# Designing a nanobody against a Streptomyces AsnC family protein

Target, an AsnC family protein from Streptomyces: MSSNGGPDDSGEEGPHPELCDFCGAVIPGGTVEWLALVRDSSAIHAVDPRLNGKRMLVGCSREHLARLVEQYKCRPFVAAELWAGKIMRALQRHPEGISEEDLAAETGLSAEQVQRAVMWHNIEARRWLEQYGQNEDDGHDGSQ

Starting nanobody, numbered sequentially rather than by an antibody scheme: EVQLVESGGGLVQAGGSLRLSCVASGITISGRNMAWYRQPPGNERDWVATITEYGTIYADSVKGRFTVSRDNAKNTLYLQMNSLEPEDTATYYCWDRDDDIWGQGTLVTVSS

All structures and binding effects described here are predicted by computation, not measured.

## CDR2 and the neighboring loops

What happens with the binder replacements Ile57→Phe and Tyr58→Val?

Result: The variant is predicted to bind worse than the starting design. In CDR2, Ile57 rests against target Leu91, Glu100 and Leu103, while Tyr58 touches target Gly97 and forms backbone hydrogen bonds with Ile98 and Glu100. The variant has no reliable binding position, and either replacement could be responsible.

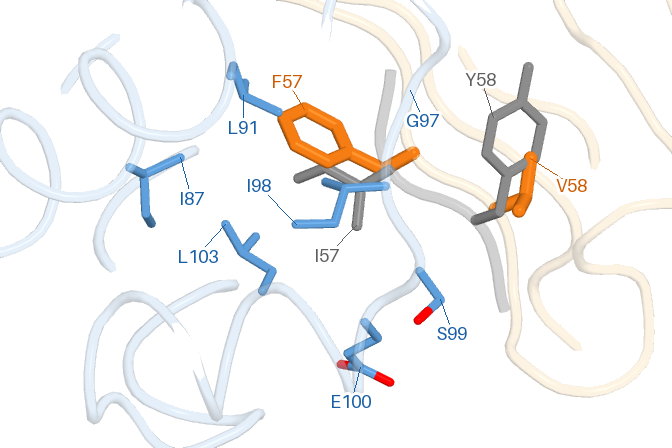
Ile57→Phe and Tyr58→Val overlaid on the earlier pose near target Leu91, Ile98 and Glu100, with old side chains gray, new ones orange and target residues blue. Throughout, dashed lines are the polar contacts of just the one model drawn; the text counts only contacts that most of the models share.

How does Asn33→Arg fare in the binder's CDR1?

Result: This replacement is predicted to bind worse. Asn33 touches and hydrogen-bonds to target Asn122, whereas the arginine variant cannot be placed with confidence. A long, charged side chain may fit poorly against this helix.

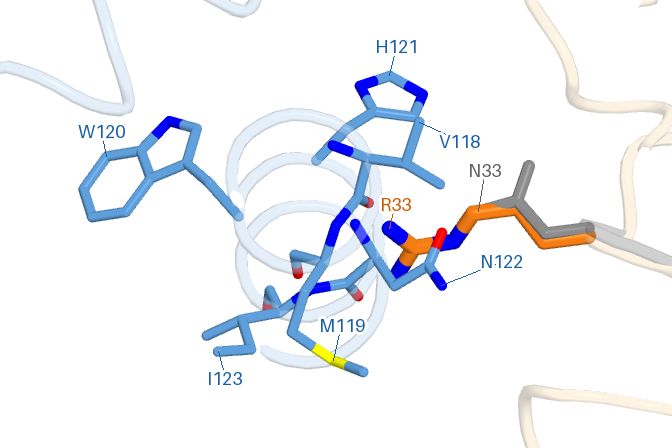
Asn33→Arg overlaid on the earlier pose near target Val118, His121 and Asn122.

What does the binder's Tyr58→Arg do?

Result: Predicted binding gets worse. Tyr58 pairs with the target's backbone at Ile98 and Glu100, and the variant's position is uncertain. Arginine could in principle keep those bonds, so the ring lying against target Gly97 may matter too.

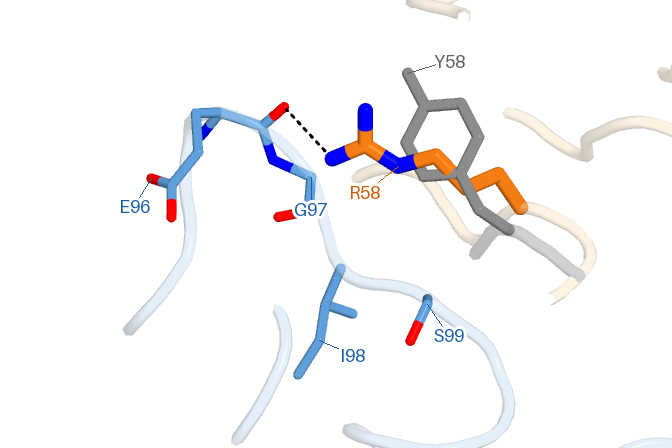
Tyr58→Arg beside target Glu96, Gly97, Ile98 and Ser99.

What if the binder combines Ile57→Phe with Asp98→Val?

Result: The pair is predicted to bind worse, with no dependable pose. Phenylalanine may crowd target Leu91 and Leu103, and in CDR3 valine cannot reproduce Asp98's side-chain hydrogen bond to target Asn122. This step does not separate the two effects.

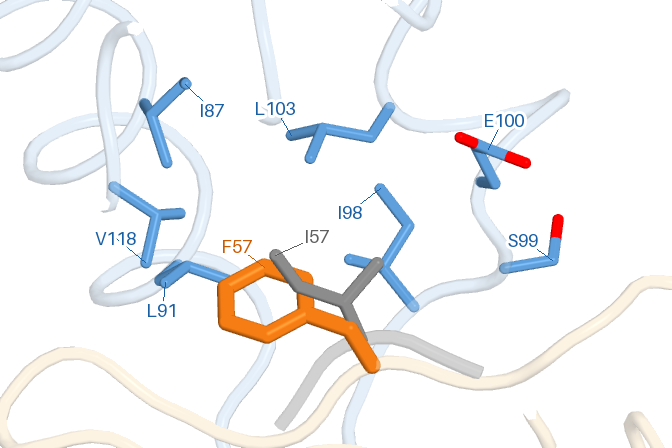
Ile57→Phe overlaid on the earlier pose near target Leu91, Glu100 and Leu103.

What follows from Tyr54→Asp in the binder's CDR2?

Result: The design is predicted to bind worse. Tyr54 lies against target Met88 and Leu91, and without it no clear binding arrangement emerges. A small, charged aspartate is probably a poor cover for these hydrophobic side chains.

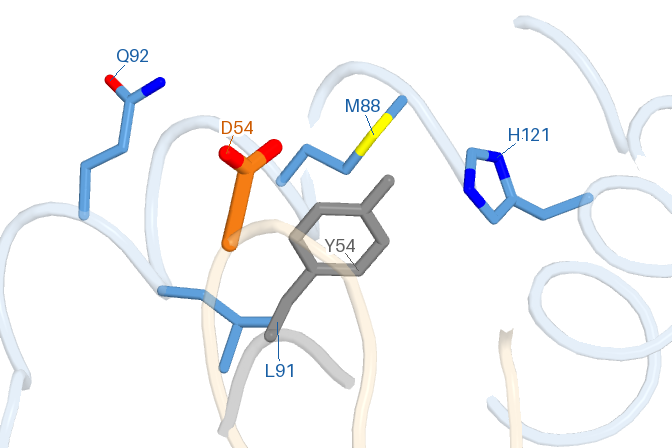
Tyr54→Asp near target Met88, Leu91 and Gln92.

How does the binder respond to Ile57→Leu and Arg97→Tyr?

Result: Together they are predicted to bind worse, and the pose becomes uncertain. Arg97, in CDR3, only grazes target Met119, Asn122 and Arg126. Leucine keeps Ile57's hydrophobic character but branches differently, so its fit against target Leu91 and Leu103 may suffer, though the tyrosine could also be the cause.

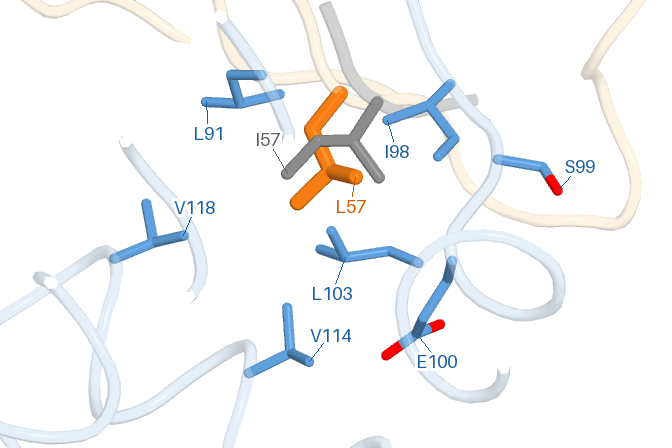
Ile57→Leu near target Leu91, Glu100 and Leu103.

What comes of Ala59→Lys in the binder's CDR2?

Result: This variant is predicted to bind better and becomes the best design so far, carrying Lys59 forward. Neither alanine nor lysine touches the target consistently, although binder Arg97 now meets target Val118. The contacts do not clearly explain the gain.

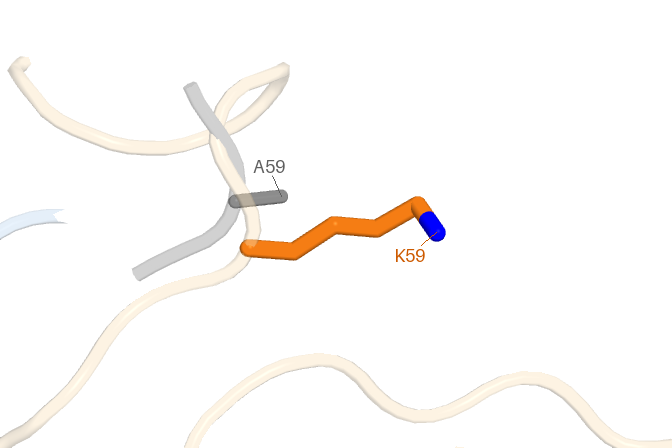
Ala59→Lys, with no target residue close enough to be drawn.

## CDR1 and CDR2 along the target's helices

What do the binder's Asn33→Arg and Ile57→Asn do together?

Result: They are predicted to bind much worse than the best design so far, leaving no trustworthy pose. Arginine takes the place of the hydrogen-bonding partner of target Asn122, a change already unfavorable alone. Asparagine may add to the cost by putting a polar group beside target Leu91 and Leu103.

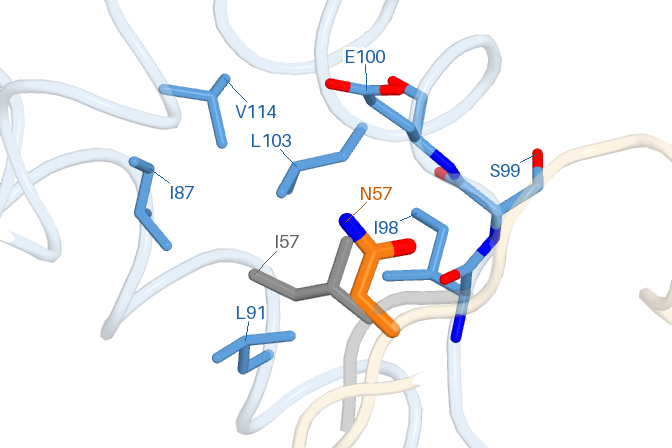
Ile57→Asn overlaid on the earlier pose near target Leu91, Glu100 and Leu103.

What happens with Thr28→Pro and Asn33→Trp in the binder's CDR1?

Result: The pair is predicted to bind much better, and both replacements enter the best design so far. Thr28 had no lasting contact, but Pro28 rests on target Leu129. Where Asn33 bonded to target Asn122, Trp33 spreads over Ala84, Ile87, Val118 and His121, hydrogen-bonds to His121 and holds Asn122 through a backbone bond.

The binder also shifts. Its Ile27 reaches target Leu129, its Gly31 and Arg32 hydrogen-bond to target His121 and Asn122 respectively, and its Arg97 leaves target Val118. Tryptophan's broad ring plausibly suits this largely hydrophobic patch, but its share of the gain cannot be separated from proline's.

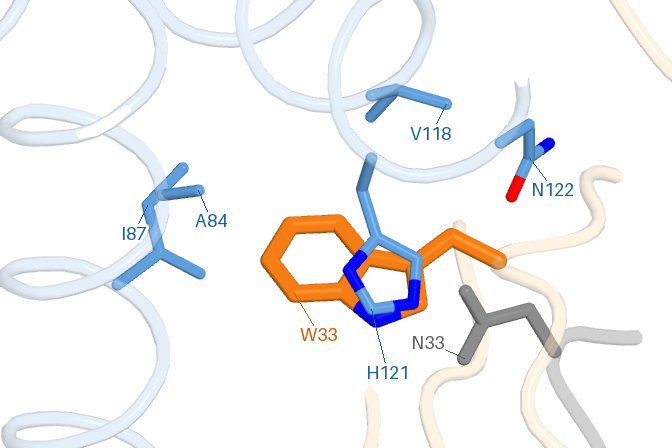
Asn33→Trp among target Ala84, Ile87, Val118, His121 and Asn122.

How do the binder's Ile27→Leu and Arg32→Lys fare?

Result: Binding is predicted to be worse. Leu27 only brushes target Leu129, where Ile27 packed, and Lys32 loses Arg32's packing and hydrogen bond to the backbone of target Asn122. Binder Asp96 also loses its bond to Asn122, while Trp33 gains target Met88. Even chemically similar side chains appear to loosen the fit.

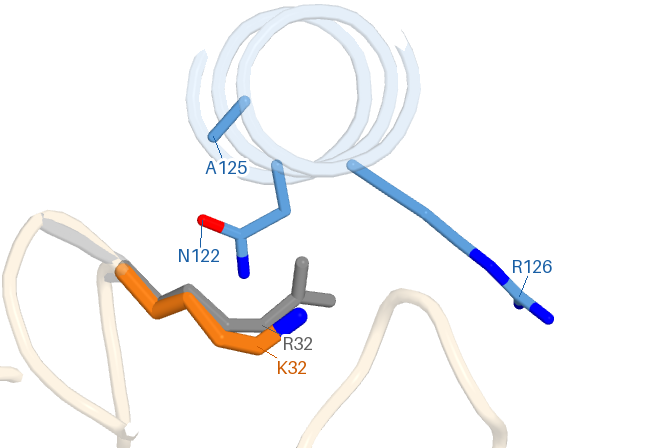
Arg32→Lys near target Asn122, Ala125 and Arg126.

What about Ile27→Val with Glu53→Arg in the binder?

Result: This combination is predicted to bind much worse. The shorter Val27 no longer holds target Leu129, and Arg53 loses Glu53's faint contact with target His121. Binder Pro28 also leaves Leu129, while binder Arg32 releases target Asn122 and sits near the like-charged Arg126. CDR1 seems to be dislodged, though by which replacement is unclear.

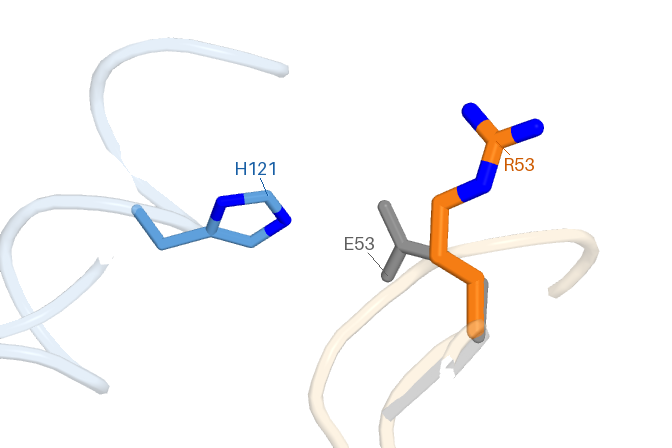
Glu53→Arg near target His121.

What is the effect of the binder's Ile57→Gly and Arg97→His?

Result: The variant is predicted to bind much worse and cannot be reliably positioned. Ile57 was touching target Leu91 and Leu103, and Arg97 now lay against target Met119. Glycine has no side chain to cover the leucines and histidine has less reach than arginine, so both may contribute.

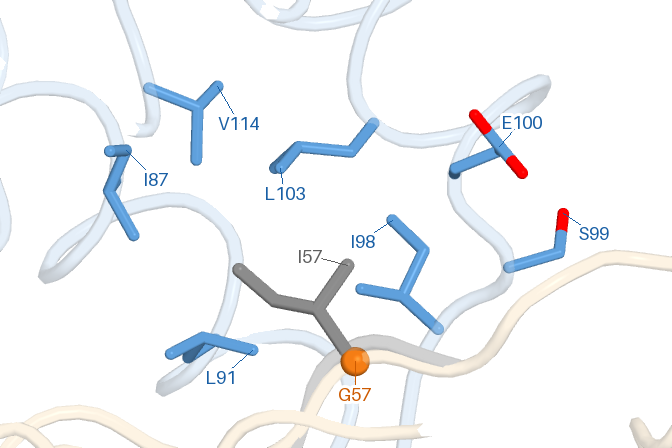
Ile57→Gly overlaid on the earlier pose near target Ile87, Leu91 and Leu103.

What if the binder takes Ile57→Asn and Lys59→Ala?

Result: Much worse binding is predicted, with no settled pose. Asparagine replaces the hydrophobic partner of target Leu91 and Leu103. Lys59 only skims target Glu100, but alanine undoes an earlier gain, so the loss cannot be assigned to position 57 alone.

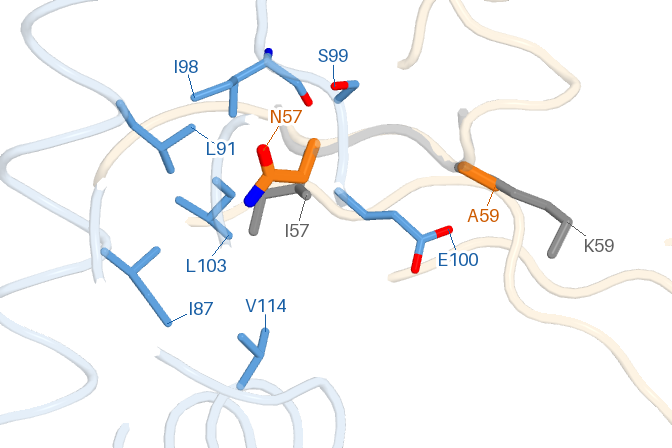
Ile57→Asn and Lys59→Ala overlaid on the earlier pose near target Leu91, Glu100 and Leu103.

## Around the target's Asn122 helix and Leu91

What do Gly31→Trp and Arg32→Tyr do in the binder's CDR1?

Result: They are predicted to bind better, and both join the best design so far. Trp31 keeps glycine's backbone bond to target His121 and adds packing against Trp128 and Leu129. Tyr32 gives up arginine's bond to the backbone of target Asn122 but lies along Asn122, Ala125, Arg126 and Leu129.

Binder Ile27 loses target Leu129, and binder Asp96 and Asp98 lose contacts with target Asn122. The broader aromatic cover of the helix probably outweighs these losses, although neither ring is tested alone.

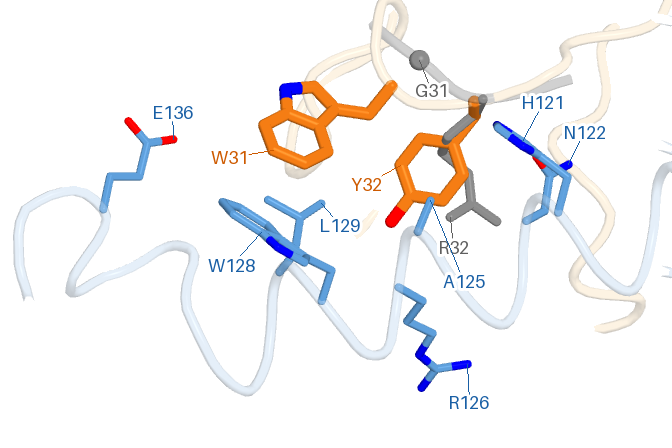
Gly31→Trp and Arg32→Tyr beside target His121, Asn122, Ala125, Arg126, Trp128 and Leu129.

How does the binder fare with Tyr32→Arg and Trp33→Ser?

Result: It is predicted to bind much worse. Arg32 keeps none of tyrosine's contacts steadily. Ser33 hydrogen-bonds to target Asn122 but abandons Trp33's contacts with Ala84, Ile87, Val118 and His121. Binder Pro28 loses target Leu129 and binder Trp31 loses target His121 and Trp128, while binder Asp98 regains target Asn122. Polar contacts apparently cannot make up for the lost packing.

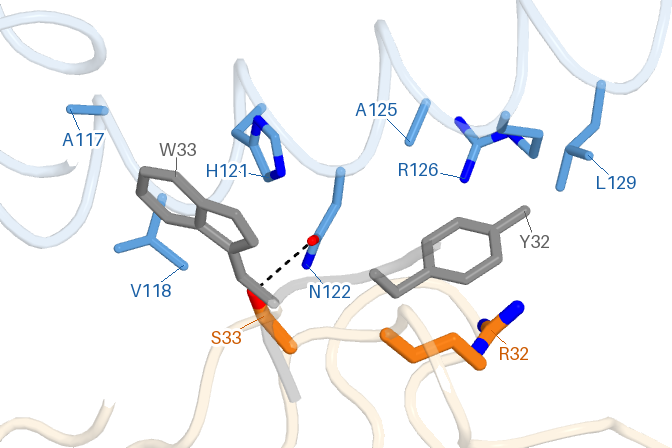
Tyr32→Arg and Trp33→Ser near target Val118, His121, Asn122 and Arg126.

What does Asp98→Ser do in the binder's CDR3?

Result: The variant is predicted to bind about as well, and Asp98 stays. Its salt bridge with target Arg126 gives way to Ser98's side-chain and backbone hydrogen bonds to that arginine, plus contact with target Asn122. A neutral polar group seems able to substitute for the charge.

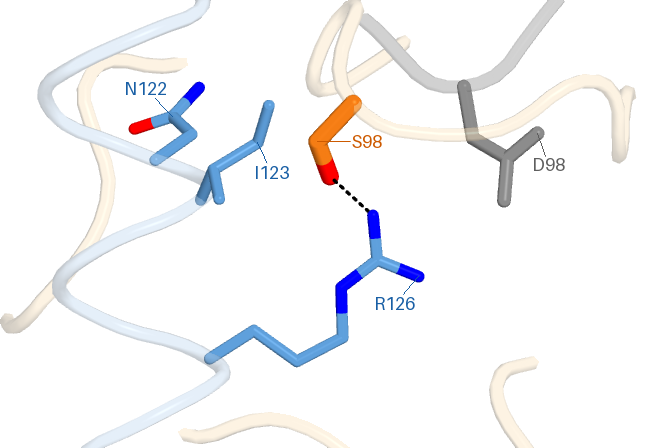
Asp98→Ser beside target Asn122, Ile123 and Arg126.

What happens with the binder's Tyr32→Ser and Ile57→Asn?

Result: The pair is predicted to bind much worse, and no convincing pose remains. Serine is probably too small to cover Tyr32's stretch from target Asn122 to Leu129, and asparagine is less suited than isoleucine to target Leu91 and Leu103. Their separate costs are unknown.

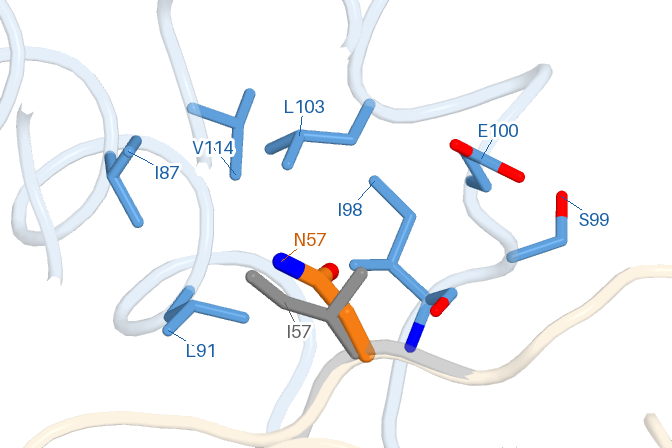
Ile57→Asn overlaid on the earlier pose near target Ile87, Leu91 and Leu103.

## The complete interface

The best design overall carries Thr28→Pro, Gly31→Trp, Arg32→Tyr, Asn33→Trp and Ala59→Lys. It is predicted to bind much better than the starting nanobody, with a confidently modelled interface.

Final sequence: EVQLVESGGGLVQAGGSLRLSCVASGIPISWYWMAWYRQPPGNERDWVATITEYGTIYKDSVKGRFTVSRDNAKNTLYLQMNSLEPEDTATYYCWDRDDDIWGQGTLVTVSS

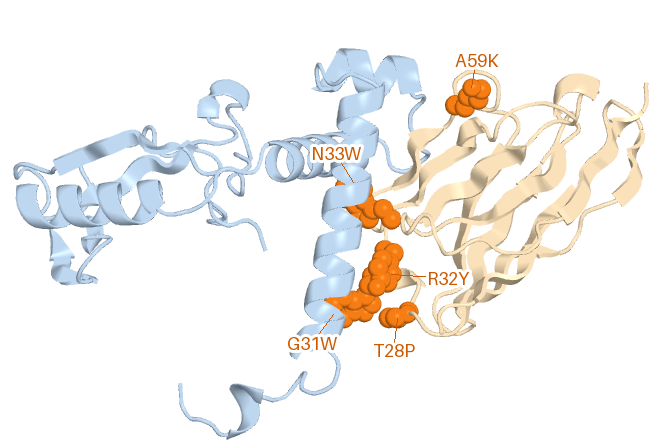
The final complex, with the target pale blue, the binder pale orange and side chains that differ from the start as orange spheres.

## What this target wants from a binder

The predictions favor large aromatic side chains in CDR1: Trp33 against target Ala84, Ile87, Val118 and His121, Tyr32 along target Asn122 to Leu129, and Trp31 against target Trp128 and Leu129, with Pro28 also on Leu129. These arrive in pairs, so their individual worth is uncertain.

In CDR2, they favor Tyr54 over target Met88 and Leu91, Ile57 against target Leu91 and Leu103, and Tyr58 beside target Gly97, with binder Thr56 and Tyr58 bonding to the backbone of the target's loop. Lys59 is preferred to alanine for unclear reasons. In CDR3, position 98 accepts either aspartate or serine facing target Arg126.

The predictions argue against arginine at binder positions 33 and 58, aspartate at 54, and trading the CDR1 rings for small polar side chains. Every variant that replaces Ile57 is also predicted to bind worse, though each carries a second replacement.